Designing a minibinder against Mytilus heme-binding protein 1

The target was heme-binding protein 1 from the mussel Mytilus, or possibly one domain of it.

Target sequence: MWSSILSFVSLLLVVQAATDNVKPWFCHKLDCPKFTVLQNTTDYQLRHYIPSKWVATNMTVTTYSHGQLFQKLFQYISGNNVPGQKVEMTAPVVTTVIPDTDGTTMYIMHFMIPYAVQANTPVPNDSDVYLVDVPAMDVYVKSFGGFARDNTYVTKLQELKTSLDTSATNLYDSSQFFTLGYDSPFAFINRHNEVWLQAVKA

Its site comprised a helical stretch carrying H66, G67, Q68, F70, Q71, F74, Q75 and S78, together with the loop residues K29, Y64, S65, K86, M89, S184, P185, F186 and F188. The binder was a helical protein of 84 residues.

Starting binder: SREEIIERAEEAFEEIARDEGIEPKERVKRIRRLIEILREVADSFSDEVMDIKYDFYFYVDDAEEIDPEEKEELLREVKELMNA

Here is the predicted structure of the unmutated complex.
């Protein structure tokens, strides 16, 4: 009688296991930031990303040119680091966009350091290139296919904001957003792009 | 014009990337042709040229059916374009 009651209570105790991280299809064979899906709607996802390490570089400009930032990060992964070591390319390329009131915008381009290398990441040689430890974070994600141009990202960002602004409480940090490209500009099918807004902690 | 060269490079790369059934020897030949077109704009930092250069690098790097020694030579040539 007592052992049966204890077994029943023990069976009702649900141990919350850590949510498994799943590599999405749009990462193909590249390493990608690991996440779990907290909420999935027809309009967006809410994702929880685990901590990760990135290499970054930035510019503050009125007219953005991504090629110059990309070149600096490509040189880093190709051996422009203290050990002279190749670092494998990952997906996505993440750009943080921080508009300012003076008409300039800060753009920070990021490559994720492959998880296998994050414990011992090569130190950059270029003083404009730096390592960033990104803590666990939650993000609202709007995904879309096709080619992404500047006005496409703006349109998708506005769609994401419109969906989230139906809430009575503020859900996201509006001071910045993220654009994410998972594919080469010359991939013509199965393209995946995202815009992110960082969720605010309740 | 520079714009015409960029259009030639884009068209040449699209043709290579679209043809998944291309024979390895023919693929190498088309890769070398694109390298020559890109040499004409190698000093450009425009986003269009930079996008082609880096996508092309990763396309060559990901090609598994090319002879490893020949692939290494091709990658060196593409890196030279990127460091121009």
């Amino acid at each position: 009688m007592w052992s049966s009651i204890l077994s029943f209570v023990s069976l009702l105790l649900v141990v919350q296991a850590a949510t498994d991280n799943v590599k999405p299809w749009f990462c193909h064979k590249l390493d990608c930031p690991k996440f779990t899906v907290l909420q999935n709607t027809t309009d967006y996802q809410l994702r929880h990303y685990i901590p990760s390490k990135w290499v970054a570089t930035n510019m503050t400009v009125t007219t953005y040119s991504h090629g110059q930032l990309f070149q600096k990060l490509f040189q880093y992964i190709s051996g422009n680091n203290v050990p002279g070591q190749k670092v494998e390319m990952t997906a996505p390329v993440v750009t943080t966009v921080i508009p300012d009131t003076d008409g300039t915008t800060m753009y920070i381009m990021h490559f994720m350091i492959p998880y296998a290398v994050q414990a011992n990441t090569p130190v950059p040689n270029d003083s404009d290139v730096y390592l960033v430890d990104v803590p666990a974070m939650d993000v609202y994600v709007k995904s879309f296919g096709g080619f992404a141009r500047d006005n496409t990202y703006v349109t998708k960002l506005q769609e994401l904001k419109t969906s989230l602004d139906t809430s009575a409480t503020n859900l996201y940090d509006s001071s910045q957003f993220f654009t994410l490209g998972y594919d080469s500009p010359f991939a013509f099918i199965n393209r995946h792009n995202e815009v992110w807004l960082q969720a605010v902690k309740a | 014009s520079r714009e015409e060269i960029i259009e030639r490079a884009e068209e040449a790369f699209e043709e290579i990337a679209r043809d998944e059934g291309i024979e390895p020897k023919e693929r190498v030949k088309r890769i070398r042709r694109l390298i020559e077109i890109l040499r004409e704009v190698a000093d450009s930092f425009s986003d269009e040229v930079m996008d082609i250069k880096y996508d092309f690098y990763f396309y060559v790097d990901d090609a598994e059916e090319i002879d490893p020694e020949e692939k290494e030579e091709l990658l060196r040539e593409v890196k030279e374009l990127m460091n121009a």

All structures and binding effects described here were inferred by computation, not observed in experiments. Each step applied one or more swaps to the template, meaning the best design so far, and was judged against it.

1. The swap D47->N altered an aspartate in binder helix 3 that hydrogen-bonded to the target's S65 and H66 and to the backbone of H66 and G67. Predicted affinity turned out lower, and the template stood. The variant could not be placed reliably on the target, suggesting that this network needed a carboxylate's charge or its paired acceptor oxygens.

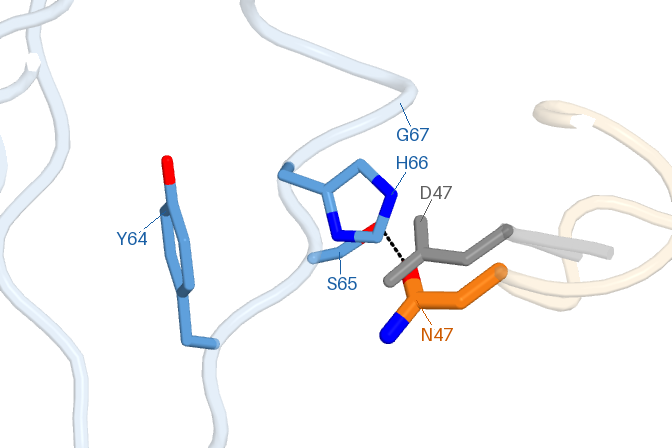
D47->N beside target Y64, S65, H66 and G67, with the old side chain gray, the new one orange and target residues blue. Only one of the repeated predictions is pictured each time, with dashes for its possible hydrogen bonds; the text follows the consensus of the predictions, so the two can differ.

2. In helix 1, F13->V replaced a ring that rested on the target's F186. The model suggested weaker binding than before, so F13 stayed. No dependable bound arrangement emerged; perhaps valine was too short to reach the target loop, or less suited to a helix.

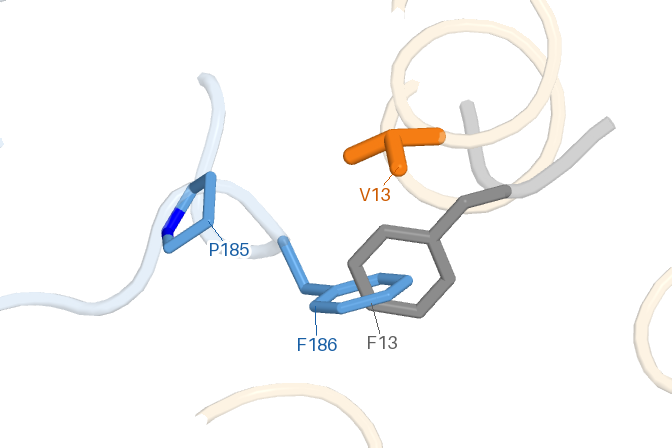
F13->V near target P185 and F186.

3. F45->L changed a binder loop residue that only grazed target S65 and Q71. The binder was expected to bind about as before, and the swap was not kept. Leucine brushed the same residues and Q68, consistent with a peripheral position.

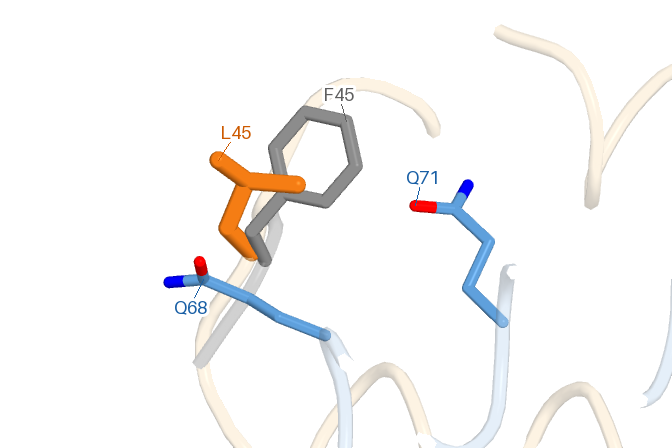
F45->L beside target Q68 and Q71.

4. Y54->I exchanged a helix 3 tyrosine lying against target F70, Q71 and F74. Computed affinity climbed, and the variant became the template. Isoleucine met target F70 and P185, while the binder's D51 lost its packing against H66 and its F58 left F70 and F74. The gain despite these losses hinted that tyrosine's bulk or hydroxyl had suited this largely nonpolar patch poorly.

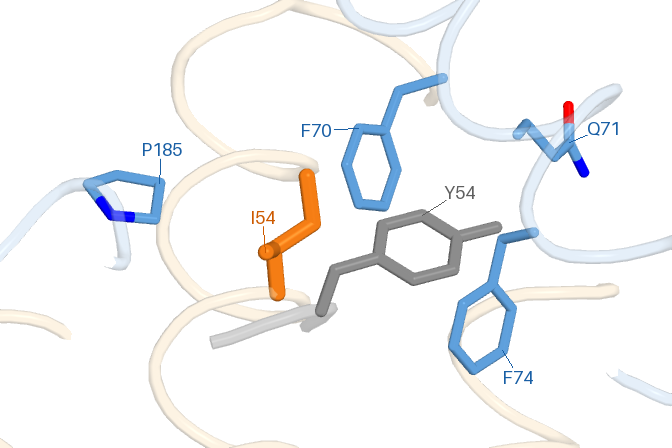
Y54->I among target F70, Q71, F74 and P185.

5. I54->F put a ring where isoleucine had touched target F70 and P185. In the model, the binder plausibly bound about the same, so I54 remained. Phenylalanine recovered tyrosine's partners, the binder's F58 regained F70 and F74, and its E14 met target F186. Since a ring was tolerated, the hydroxyl seemed tyrosine's likelier liability.

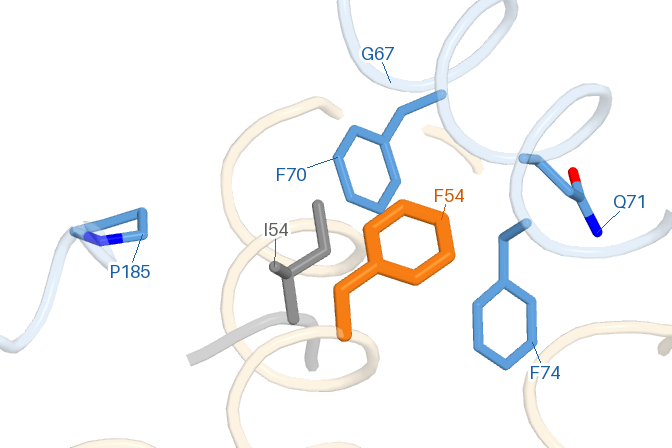
I54->F among target G67, F70, Q71, F74 and P185.

6. F56->L altered a helix 3 residue with no lasting target contact. The modelled interaction benefited, and L56 was carried forward. Leucine had no steady partner either, although the binder's N83 gained a hydrogen bond to target Q75. The contacts offered little explanation, and the effect may have been indirect.

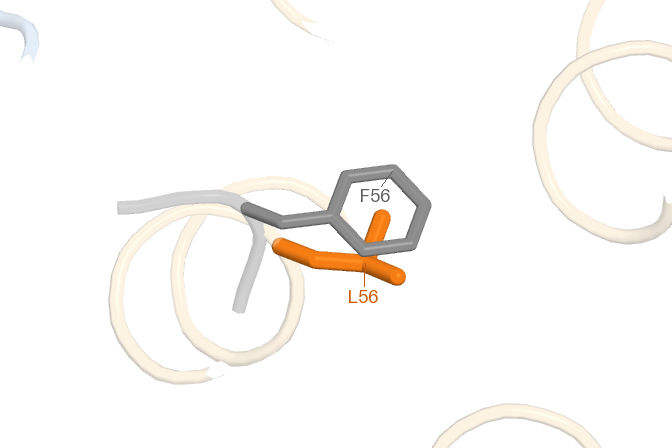
F56->L, with no target residue near enough to draw.

7. Y57->I in helix 3 came with M82->L in helix 4. Both old residues leaned on target F74, and M82 also made a backbone hydrogen bond with target Q71. Predicted affinity turned out far lower, and both swaps were dropped. The new residues kept those contacts, leaving the loss unexplained, and this step alone could not divide the blame.

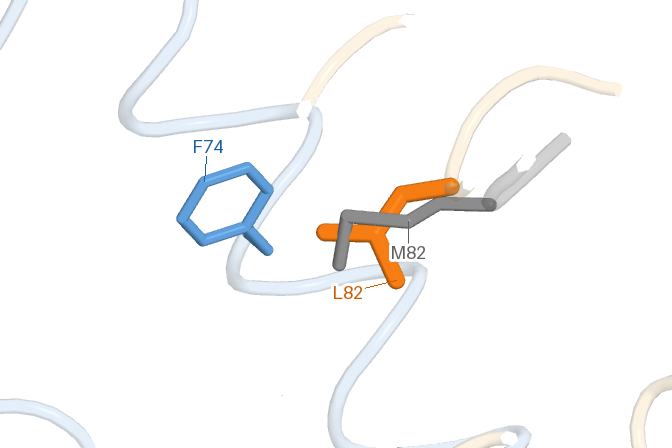
M82->L beside target F74.

8. D55->G removed a helix 3 side chain that lay against target S184, P185 and F186, hydrogen-bonding to S184 and the F186 backbone. The model put affinity higher than before, and G55 joined the template. Glycine scarcely touched that loop. Possibly, burying a charge beside nonpolar rings had cost more than the hydrogen bonds repaid.

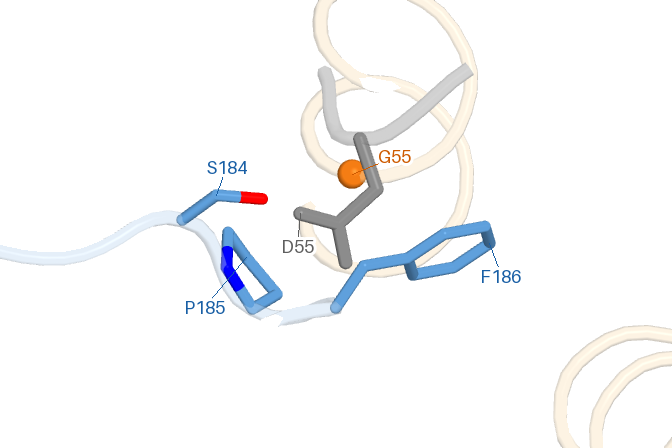
D55->G facing target S184, P185 and F186.

9. F13->K again replaced the helix 1 ring resting on target F186. The binder was predicted to bind more avidly, and K13 was retained. Lysine still lay against F186, while the binder's A17 gained contact with F186 and its F58 with target F74. Lysine's long hydrocarbon stem probably supplied the reach that valine had lacked.

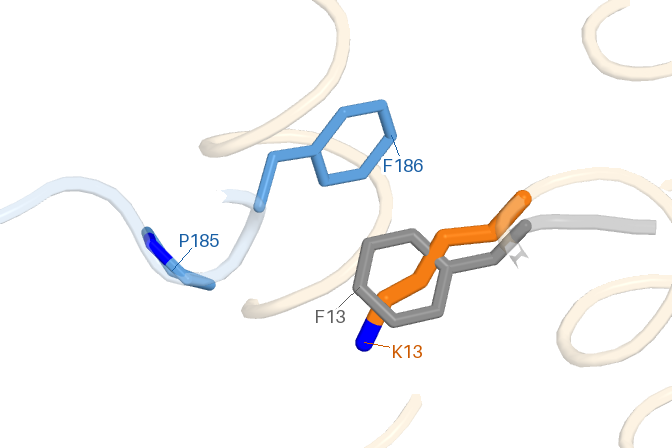
F13->K near target P185 and F186.

10. D47->F and G55->D were made together, replacing the aspartate bonded to target S65, H66 and G67 and the glycine skimming target S184, P185 and F186. Computed affinity fell sharply, and the template stood. No reliable complex was obtained. Losing the polar network and restoring D55 could each have hurt, but their shares were not separated.

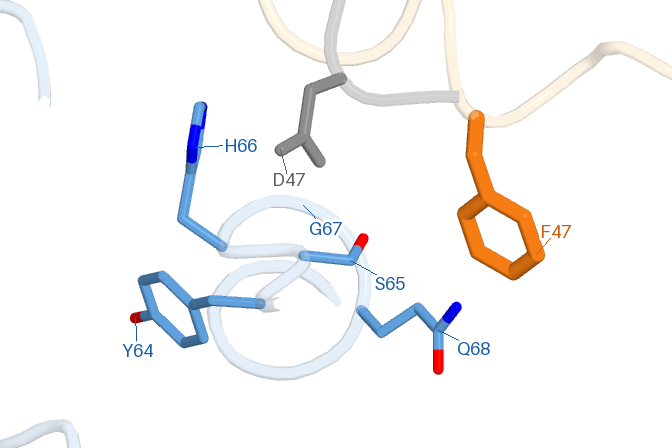
D47->F, laid onto the earlier design's pose, beside target Y64, S65, H66, G67 and Q68.

11. D61->E lengthened a helix 3 residue that hardly reached target K86, while M82->I replaced a methionine against target F74. With both in place, the modelled binder plausibly bound better, and it became the template. E61 formed a salt bridge with K86, and I82 held F74 and made a backbone hydrogen bond with target Q71. The binder's K13 also bonded to the target's P185 backbone, and its F45 met Q68. Glutamate's reach and isoleucine's fit might both have helped, but neither was tested alone.

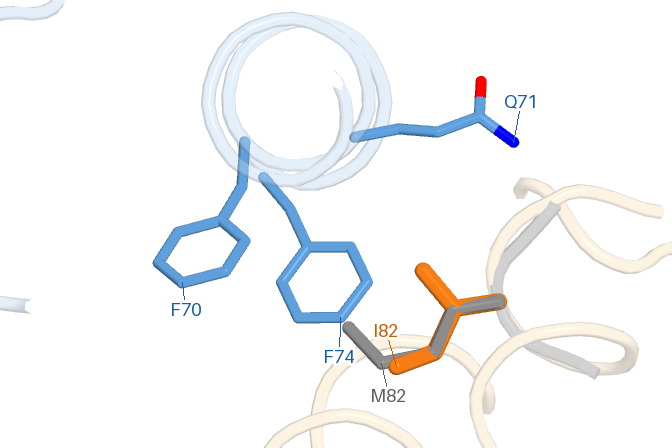
M82->I beside target F70, Q71 and F74.

12. Y57->I, now on its own, replaced the tyrosine lying on target F74. The predicted interaction suffered greatly, so Y57 stayed. Isoleucine still touched F74, but the binder's K13, F45 and F58 lost their respective contacts with target P185, Q68 and F74, and its K79 came near the like-charged target K86. Tyrosine probably helped seat the whole binder, and its removal could have sufficed to explain step 7.

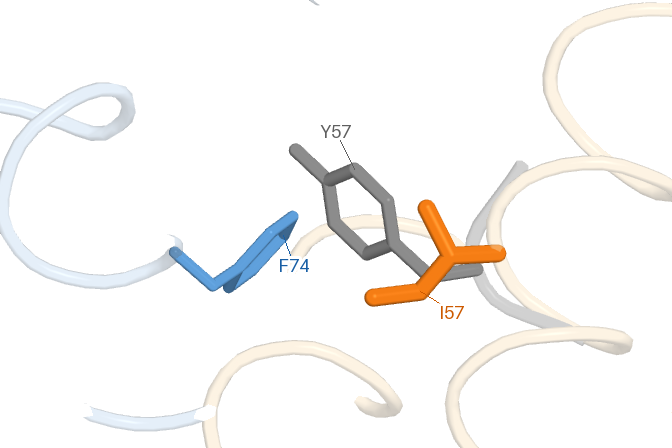
Y57->I beside target F74.

13. D47->E extended the aspartate bonded to target S65, H66 and G67. Computed affinity came out lower, and D47 was kept. Of those partners glutamate held only H66, and it approached the negative target D150, while the binder's M50 lost target Q71. Charge alone was apparently insufficient without aspartate's length.

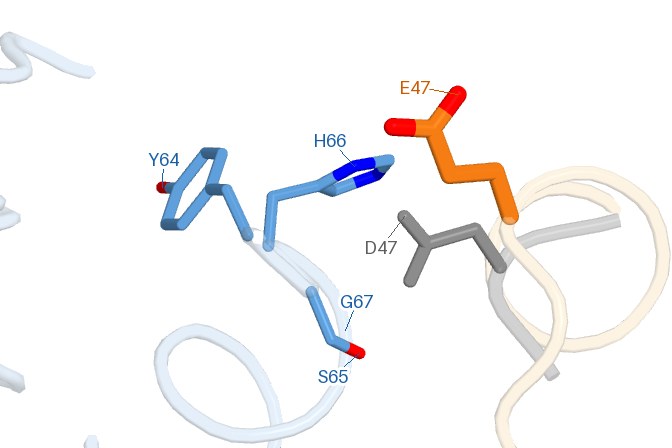
D47->E beside target Y64, S65, H66 and G67.

14. I82->F enlarged a residue that touched target F74 and shared a backbone hydrogen bond with Q71. The model suggested lower affinity, and the swap was set aside. Phenylalanine kept both contacts and also pressed on Q71, but the binder's K13 lost its bond to target P185, and its F45 and N83 lost packing against Q68 and Q75. The ring may have nudged the binder out of position.

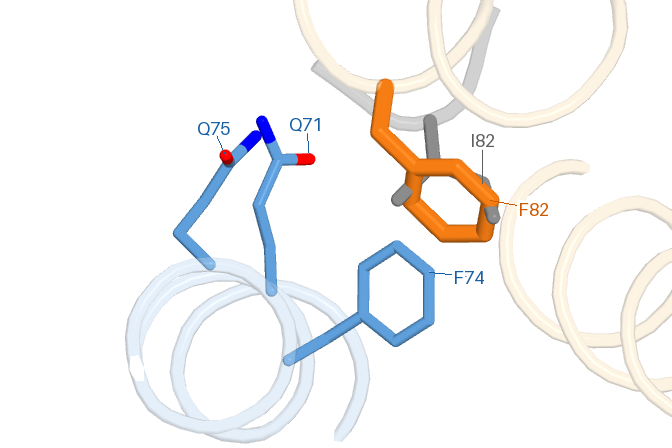
I82->F beside target Q71, F74 and Q75.

15. I54->V shortened the side chain resting on target F70. The binder was expected to bind much as before, and the template was unchanged. Valine still reached F70, so the extra carbon seemed dispensable.

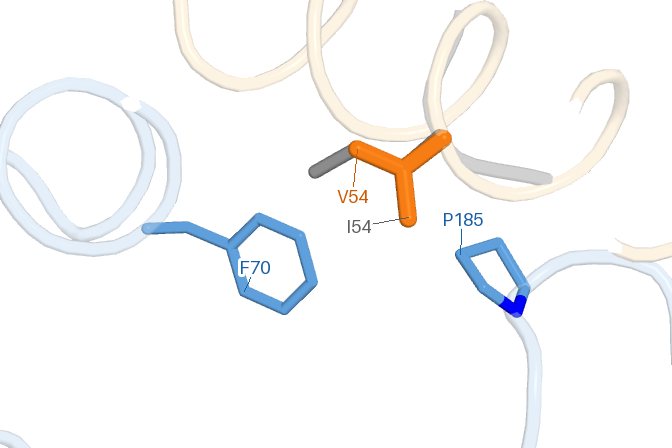
I54->V near target F70 and P185.

16. I82->V trimmed the helix 4 residue contacting target Q71 and F74. Predicted affinity was roughly preserved, and I82 remained. Valine kept both contacts, and the binder's D51 settled against target H66. A compact branched side chain appeared sufficient.

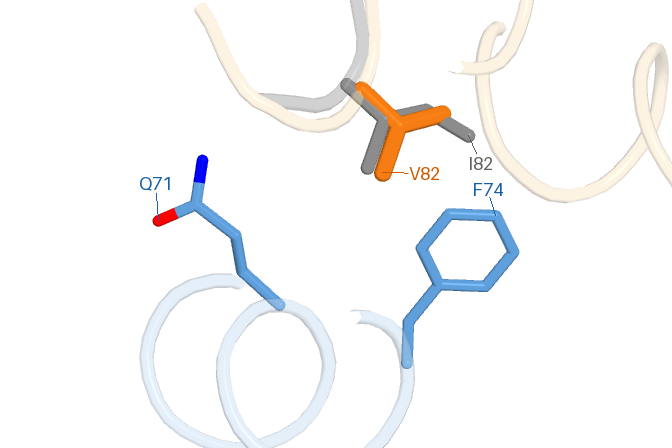
I82->V beside target Q71 and F74.

17. N83->E replaced a helix 4 asparagine that touched and hydrogen-bonded to target Q75. The modelled interaction was essentially unaffected, and N83 stayed. Glutamate kept the packing without the hydrogen bond, which had probably contributed little.

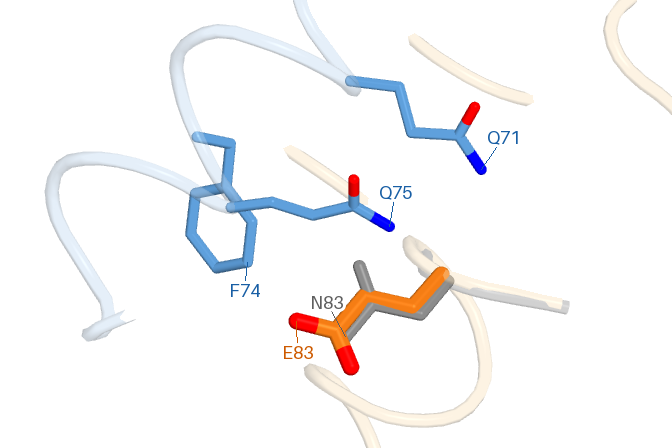
N83->E near target Q71, F74 and Q75.

The best design overall was the template from step 11, carrying F13->K, Y54->I, D55->G, F56->L, D61->E and M82->I. It was predicted to bind far better than the start, through a confidently modelled interface.

Final binder: SREEIIERAEEAKEEIARDEGIEPKERVKRIRRLIEILREVADSFSDEVMDIKIGLYFYVEDAEEIDPEEKEELLREVKELINA

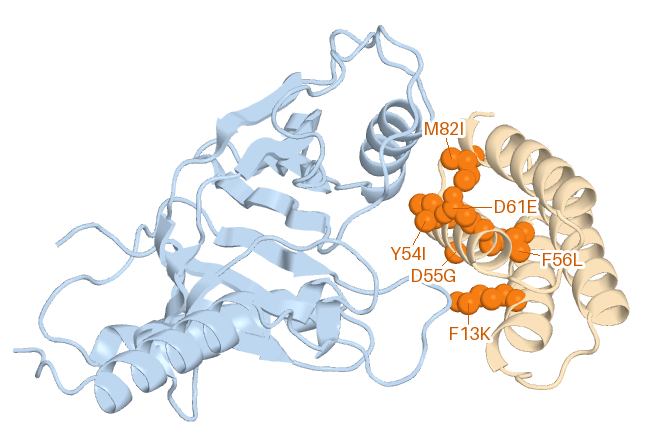
The final complex, with the target pale blue, the binder pale orange and side chains differing from the start as orange spheres.

The predictions favored a binder anchored through helix 3, with aspartate at 47 for the target's S65, H66 and G67, and tyrosine at 57 against its F74. Binder position 54 did best with a nonpolar side chain on target F70, whether isoleucine, valine or phenylalanine, and position 82 with a compact branched one near F74. Facing the target's F186 loop, the models preferred lysine at binder position 13, glycine over aspartate at 55 and, for unclear reasons, leucine at 56. Glutamate at 61 reached target K86, though its separate worth remained unknown, while positions 45 and 83 tolerated the swaps tried. The predictions argued against asparagine or glutamate at 47, isoleucine at 57, tyrosine at 54, valine at 13 and a bulky ring at 82.